# Substitutions in an antibody against a Campylobacter concisus protein

The starting design is an antibody Fv set against a DUF1566 domain-containing protein from Campylobacter concisus. All structures and outcomes here come from computation, not experiment.

Target: HAEELSTACYRDNDKNVVICSEKKLGRLMWQDEKQSFQGTWEQAQEYCKIVNLAGYRDWRLPTETELLSITERSNPALNTAFKYIADPKYSDYWSQTKYAIGSSYPWFVGFSLGYAGWNCVYCRLFVRCVRQY

Starting design: VH: QVQLVQSGAEVKKPGSSVKVSCKASGGTFSNYVISWVRQAPGQGLEWMGGIFLLLEKPNYAQKFQGRVTITADESTSTAYMELSSLRSEDTAVYYCARRDVGPRYFEFWGQGTLVTVSS VL: DIVMTQSPDSLAVSLGERATINCKSSQSLFHRTMQKNLLAWYQQKPGQPPKLLIYWASTRESGVPDRFSGSGSGTDFTLTISSLQAEDVAVYYCQQYLSRLFTFGQGTKVEIK

In silico complex, binder last:
Amino acid sequence: HAEELSTACYRDNDKNVVICSEKKLGRLMWQDEKQSFQGTWEQAQEYCKIVNLAGYRDWRLPTETELLSITERSNPALNTAFKYIADPKYSDYWSQTKYAIGSSYPWFVGFSLGYAGWNCVYCRLFVRCVRQY
Amino acid sequence: QVQLVQSGAEVKKPGSSVKVSCKASGGTFSNYVISWVRQAPGQGLEWMGGIFLLLEKPNYAQKFQGRVTITADESTSTAYMELSSLRSEDTAVYYCARRDVGPRYFEFWGQGTLVTVSS
Amino acid sequence: DIVMTQSPDSLAVSLGERATINCKSSQSLFHRTMQKNLLAWYQQKPGQPPKLLIYWASTRESGVPDRFSGSGSGTDFTLTISSLQAEDVAVYYCQQYLSRLFTFGQGTKVEIK
């Protein structure tokens, strides 16, 4: 049986980060900590700006495409190099990508099903910050 | 306006492979998913898989895992579906269809490509 | 995989009368965060590719006549043609898009009685 393609990732257990390589996105370092921040979209953006993890301070909210790059055909639909997911039933994570130009609706990615969504004005969703490695 | 134009009909022998192309025009090639849906004569629609064009990341229905390969070429705005080890029951019209990356329905469909597998 | 089951398999309806097609899914299609049911309906006329009619269970696609309506939630959904026209003779499919592993119902053929 042919396997579904996945992004190549490995975890640095000492630093609580996952490093993923993807052809179009390059190398990205992902936050993978036991406690996940949850908040509004604006709070999520500010949170990533203040994260100090693995000796780095240049963390940011991922784009929708970046979040989709770590989805897998597993349950939950998250690359298995990651140790933590905030809630296995309700694992929706903010992206910095907006639904449309001028829209107040940012995209999010759900890892229970591995796809993106929008149309959540009042949501407090989870955050997994990313940086270029 | 978005258009999906597929390659022409093919006649194949059992055990061979077929590769069907789907060229997109209008809009941005990399911001959506091209999916493949087939329909055997007199039968319903069957999703085979799709590819997120930006990442060239395919996803396959379990039934076709191991026999189907879906690829894309951003420079030509073209997606491909290759089905191997063909059998007579693979005779069908093969459609490509486009959706946005998010949880969306198939908005645009190609004209279909008839693949006939006969001895 | 989410299994989609339509009923009936075929339906004969007099011109101007109501046609009703049911679709059941093996699990809820309601997305809590989006507050939408992720179900679509397609019409396919002979020799043509499918055409999108309804998305989010009840929203008509642009250009689709008012006689087409979708309803239902969770696992049970209905496509209604309030006054069947000759051009509505087709096979109708429901499709879930909650999962990236999309599945279609087996189809319902609508004919004129």

H: and L: mark the antibody's heavy and light chains, each numbered sequentially; unprefixed residues are the target's. CDR-H2 lies against the helix bearing T65, L68 and S69, with H:E56 forming salt bridges to K23 and K24. CDR-H3 and the light-chain loops cover the region around F108 and L113 to W118. Each mutant is made from and compared with the baseline, the best design so far.

## Mutant 1

Problem: L:R100 hydrogen-bonds to T71 and the G114 backbone and lies against Y115, while L:L101 touches R73. What do L:R100F and L:L101W do?

Solution: The modelled interface improves greatly, and this becomes the baseline. L:F100 contacts L68, T71 and G114 to A116, with a backbone hydrogen bond to G114. L:W101 spans E72, R73 and A77. Both rings probably bury more surface, though their contributions cannot be separated.

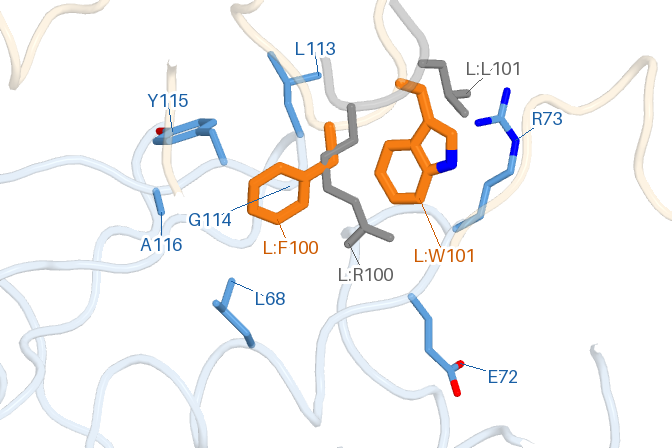
L:R100F and L:L101W near L68, R73 and Y115, with old side chains gray, new ones orange and target residues blue. The close-ups each come from a single predicted structure, whose polar contacts are dashed; only those that persist from model to model count as bonds in the text.

## Mutant 2

Problem: H:R104 hydrogen-bonds to Y99, and L:L98 rests on L113. How does H:R104S with L:L98I fare?

Solution: It is a better predicted binder, and both substitutions are kept. H:S104 has no lasting target contact, while L:I98 still meets L113. The Y99 bond appears dispensable, but the contacts do not explain the gain.

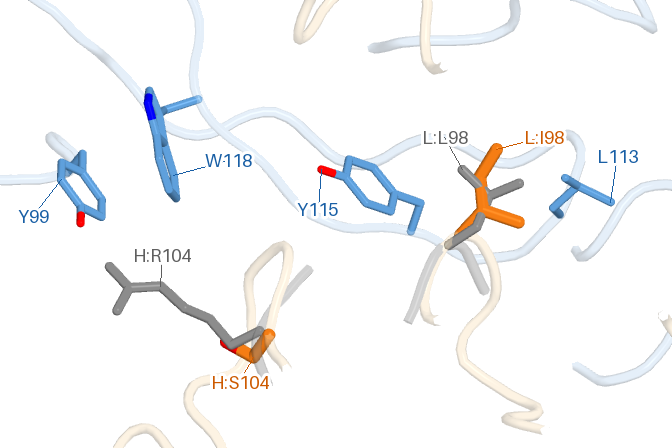
L:L98I and H:R104S with Y99, L113, Y115 and W118.

## Mutant 3

Problem: H:L55 nestles among L25, T65, L68 and S69. What follows from H:L55R?

Solution: The substitution is computed to be unfavorable. Arginine gains a salt bridge to E64 and keeps T65 and L68, but leaves L25 and S69. An exposed charge pair probably cannot repay the lost nonpolar fit.

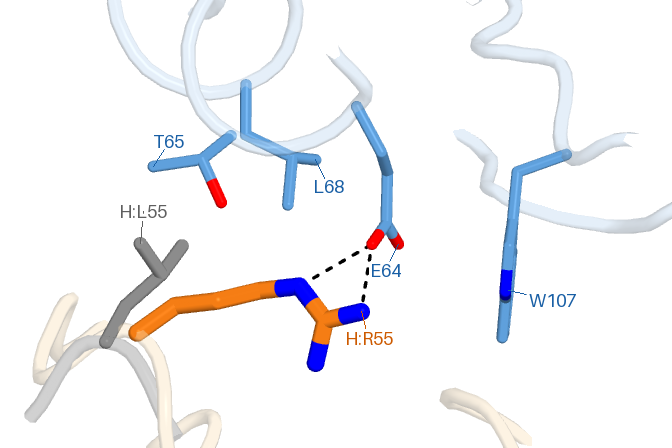
H:L55R near E64, T65 and L68, with the old binder laid onto the new pose.

## Mutant 4

Problem: H:L55 occupies that same patch, while L:T33 hydrogen-bonds to D92 and touches F108 and N119. What about H:L55A with L:T33I?

Solution: This is a far poorer predicted binder, with no reliable placement on the target. Alanine offers less nonpolar surface, and isoleucine lacks a hydroxyl for D92. Either loss could be responsible.

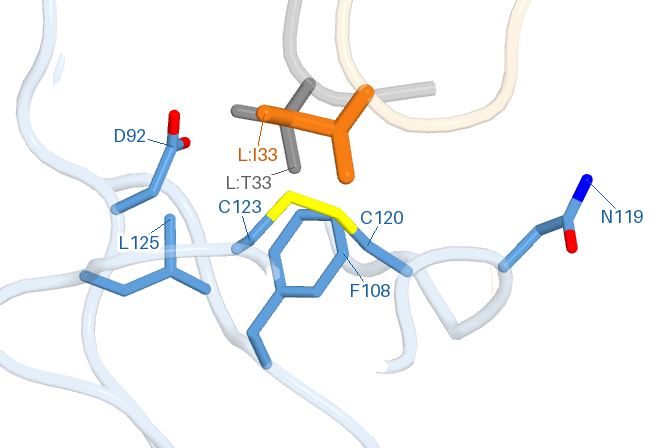
L:T33I with D92, F108 and N119.

## Mutant 5

Problem: L:I98 touches L113, and L:F100 sits between L68 and G114 to A116. What happens on reverting both, with L:I98L and L:F100R?

Solution: The modelled interface deteriorates sharply, leaving the binding mode uncertain. Leucine at L:98 is accommodated in mutant 1, so losing the phenyl ring is the likelier cause.

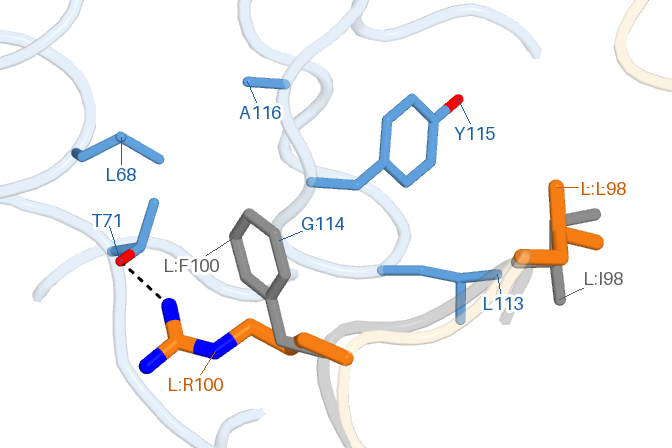
L:F100R and L:I98L with L68, L113 and Y115.

## Mutant 6

Problem: H:P103 lies against G117, and L:S99 touches L113 and hydrogen-bonds to its backbone. How do H:P103E and L:S99W compare?

Solution: Together they are computed to be unfavorable. H:E103 only grazes W118. L:W99 keeps touching L113 without the hydrogen bond, and L:M34 loses G117 and W118. The missing serine bond may matter, but neither substitution is tested alone.

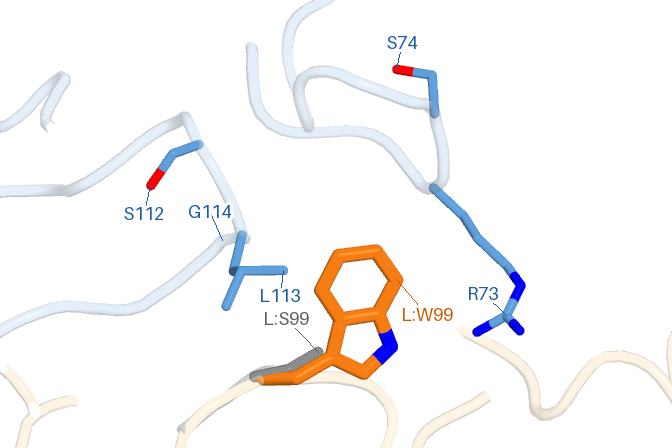
L:S99W with R73, S112, L113 and G114.

## Mutant 7

Problem: H:L54 skims K24 and T65, while L:F100 contacts L68 and G114 to A116. What is the effect of H:L54P with L:F100D?

Solution: A much poorer predicted binder results. H:P54 is as peripheral as leucine, but L:D100 scarcely reaches G114 and Y115, and the backbone bond to G114 disappears. A short, charged side chain probably suits this largely nonpolar site badly, although proline may contribute.

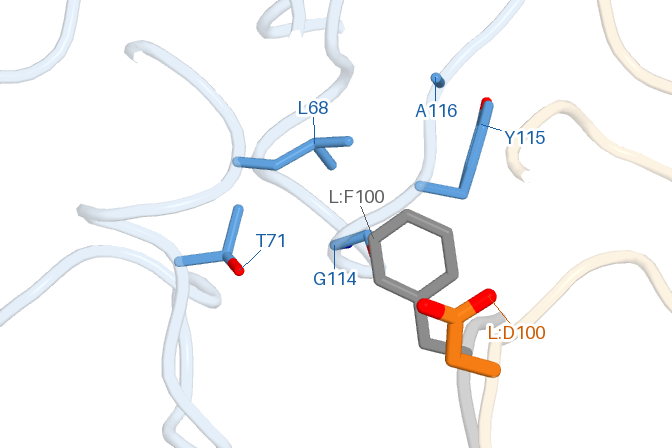
L:F100D with L68, G114, Y115 and A116.

## Mutant 8

Problem: L:F100 again starts against L68 and G114 to A116. What does the uncharged substitution L:F100N do alone?

Solution: It is computed to be strongly unfavorable, and no dependable pose emerges. This isolates the position: avoiding charge is not enough, and the ring's size and nonpolar surface appear to matter.

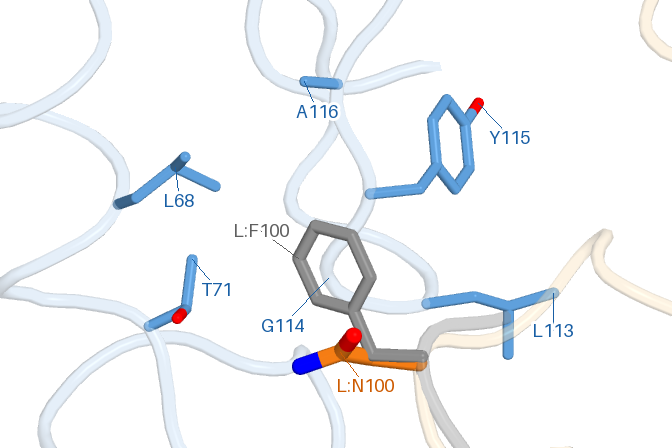
L:F100N with L68, T71, G114 and Y115.

## Mutant 9

Problem: H:L54 brushes K24 and T65, and H:V101 rests on L68. What comes of H:L54F with H:V101I?

Solution: The modelled interface is about as good as before, so the baseline stands. H:F54 only brushes K24, and H:I101 still meets L68. The extra bulk seems to find nothing new to cover.

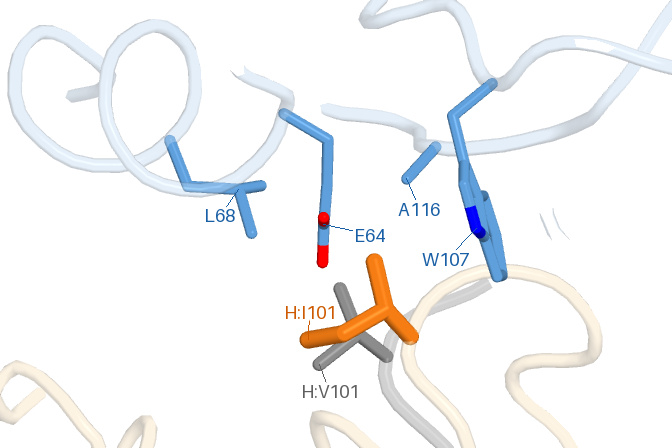
H:V101I with E64, L68, W107 and A116.

## Mutant 10

Problem: H:S30 has no persistent target contact, while L:F100 lies between L68 and Y115. How does H:S30D with L:F100T fare?

Solution: Predicted binding is far poorer, and the complex cannot be placed with confidence. Threonine probably leaves the ring's site underfilled, as asparagine would, though an effect of H:D30 cannot be excluded.

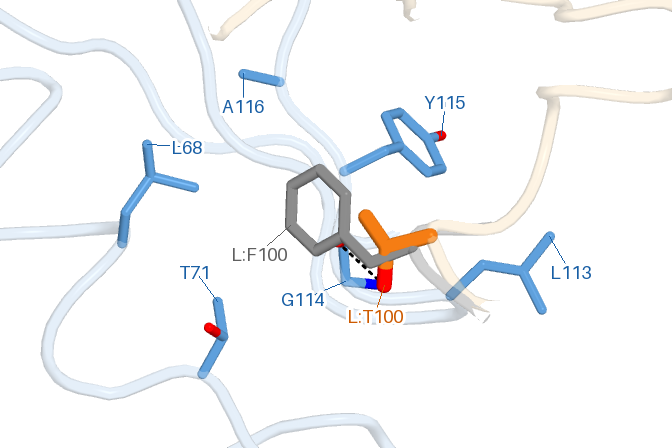
L:F100T with L68, G114, Y115 and A116.

## Mutant 11

Problem: H:P103 sits against G117. What does H:P103D do?

Solution: The modelled interface improves, making this the baseline. H:D103 makes only glancing contact with W118, which does not explain the gain. Replacing proline may let the loop settle differently. Glutamate here in mutant 6 is no clean comparison, since it comes with L:S99W.

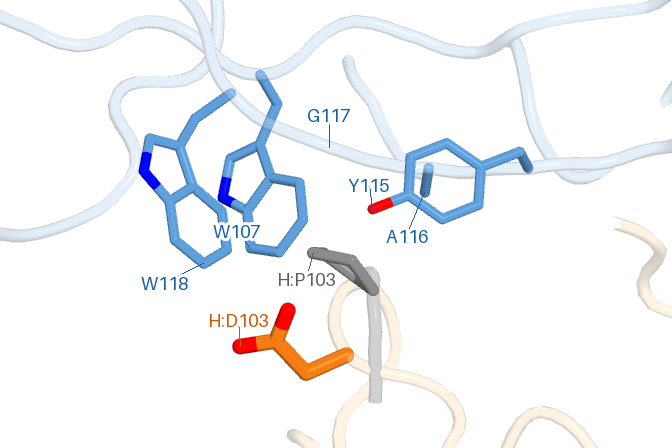
H:P103D with W107, G117 and W118.

## Mutant 12

Problem: H:V101 touches L68, and L:Q35 has no regular target partner. What do H:V101I and L:Q35K change?

Solution: The pair is computed to be roughly neutral and is not kept. Isoleucine retains L68, and lysine finds no partner. As in mutant 9, either branched nonpolar residue seems adequate at H:101.

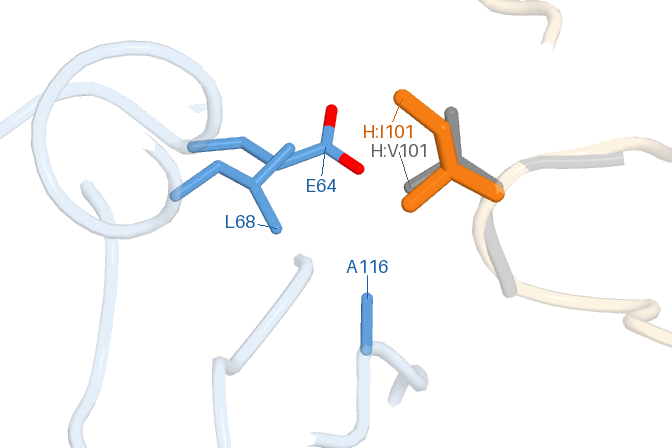
H:V101I with E64, L68 and A116.

## Mutant 13

Problem: L:Y97 grazes Y115, and L:F100 contacts L68 and G114 to A116. What happens with L:Y97F and L:F100Y?

Solution: The mutant is a poorer predicted binder. L:F97 still grazes Y115. L:Y100 keeps most of the ring's contacts, touches T71 and adds a hydrogen bond to the A116 backbone. Burying its hydroxyl may cost more than that bond returns, or L:Y97 may help support the loop.

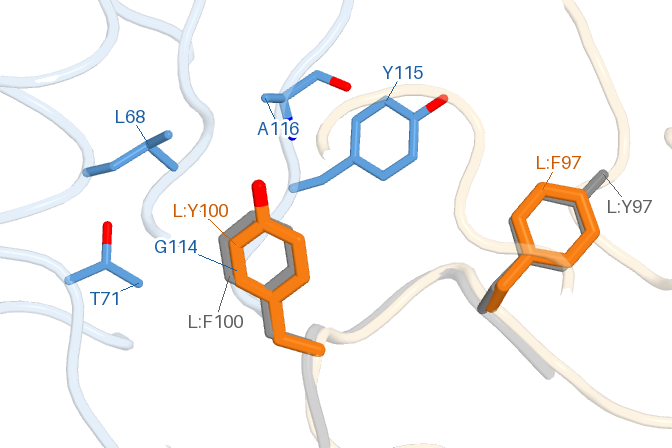
L:F100Y and L:Y97F with L68, T71, Y115 and A116.

## Mutant 14

Problem: H:S30 stays clear of the target, and H:L54 now leans on T65. What about H:S30N with H:L54S?

Solution: Predicted binding is essentially unchanged, and the baseline stays. H:N30 remains unengaged, and H:S54 lightly touches K24 and T65. Both positions appear peripheral.

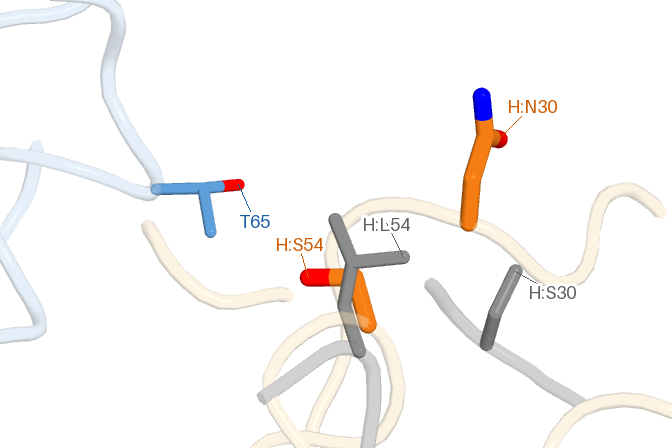
H:L54S and H:S30N with T65.

## Mutant 15

Problem: L:H31 lies against F108 and Y115, while L:T33 hydrogen-bonds to D92 and touches F108 and N119. What do L:H31I and L:T33S do?

Solution: They are computed to be favorable and are carried forward. L:I31 keeps Y115. L:S33 keeps the D92 bond and adds backbone hydrogen bonds with V121 and Y122, which L:Q35 now also touches. CDR-L1 seems to reseat along this target loop, although neither substitution can be credited alone.

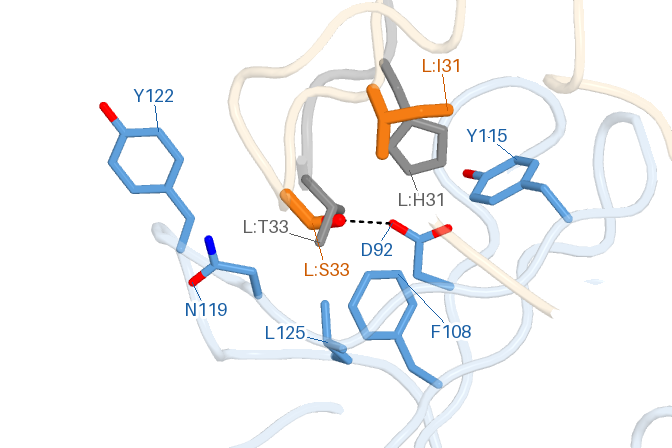
L:T33S and L:H31I with D92, F108, Y115 and Y122.

## What the target wants

Mutant 15 is the best design overall, a far better predicted binder than the start, with a confidently modelled interface. It carries H:P103D, H:R104S, L:H31I, L:T33S, L:L98I, L:R100F and L:L101W.

Final design: VH: QVQLVQSGAEVKKPGSSVKVSCKASGGTFSNYVISWVRQAPGQGLEWMGGIFLLLEKPNYAQKFQGRVTITADESTSTAYMELSSLRSEDTAVYYCARRDVGDSYFEFWGQGTLVTVSS VL: DIVMTQSPDSLAVSLGERATINCKSSQSLFIRSMQKNLLAWYQQKPGQPPKLLIYWASTRESGVPDRFSGSGSGTDFTLTISSLQAEDVAVYYCQQYISFWFTFGQGTKVEIK

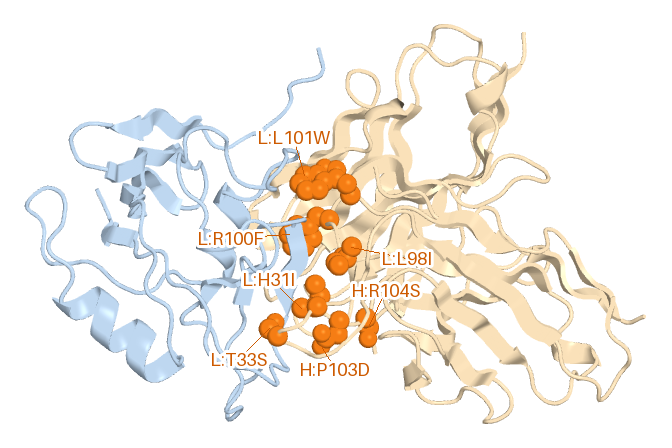
The final complex, with the target pale blue, the binder pale orange and side chains differing from the start as orange spheres.

The predictions most clearly favor phenylalanine at L:100, between L68 and Y115, accompanied by tryptophan at L:101 against E72 and R73. They also favor leucine at H:55 on the helix and aspartate at H:103, which hydrogen-bonds to W118 in the final model. The best design has small hydroxyl side chains at L:33 for D92 and L:99 for the L113 backbone, with isoleucines at L:31 and L:98 beside Y115. H:30 and H:54 tolerate some variation, and H:101 accepts valine or isoleucine.

The predictions argue against small or charged residues at L:100 and arginine at H:55. Less certainly, because they appear only in pairs, they disfavor tyrosine at L:100, alanine at H:55, isoleucine at L:33 and tryptophan at L:99. A new salt bridge or hydrogen bond does not by itself make a better predicted binder.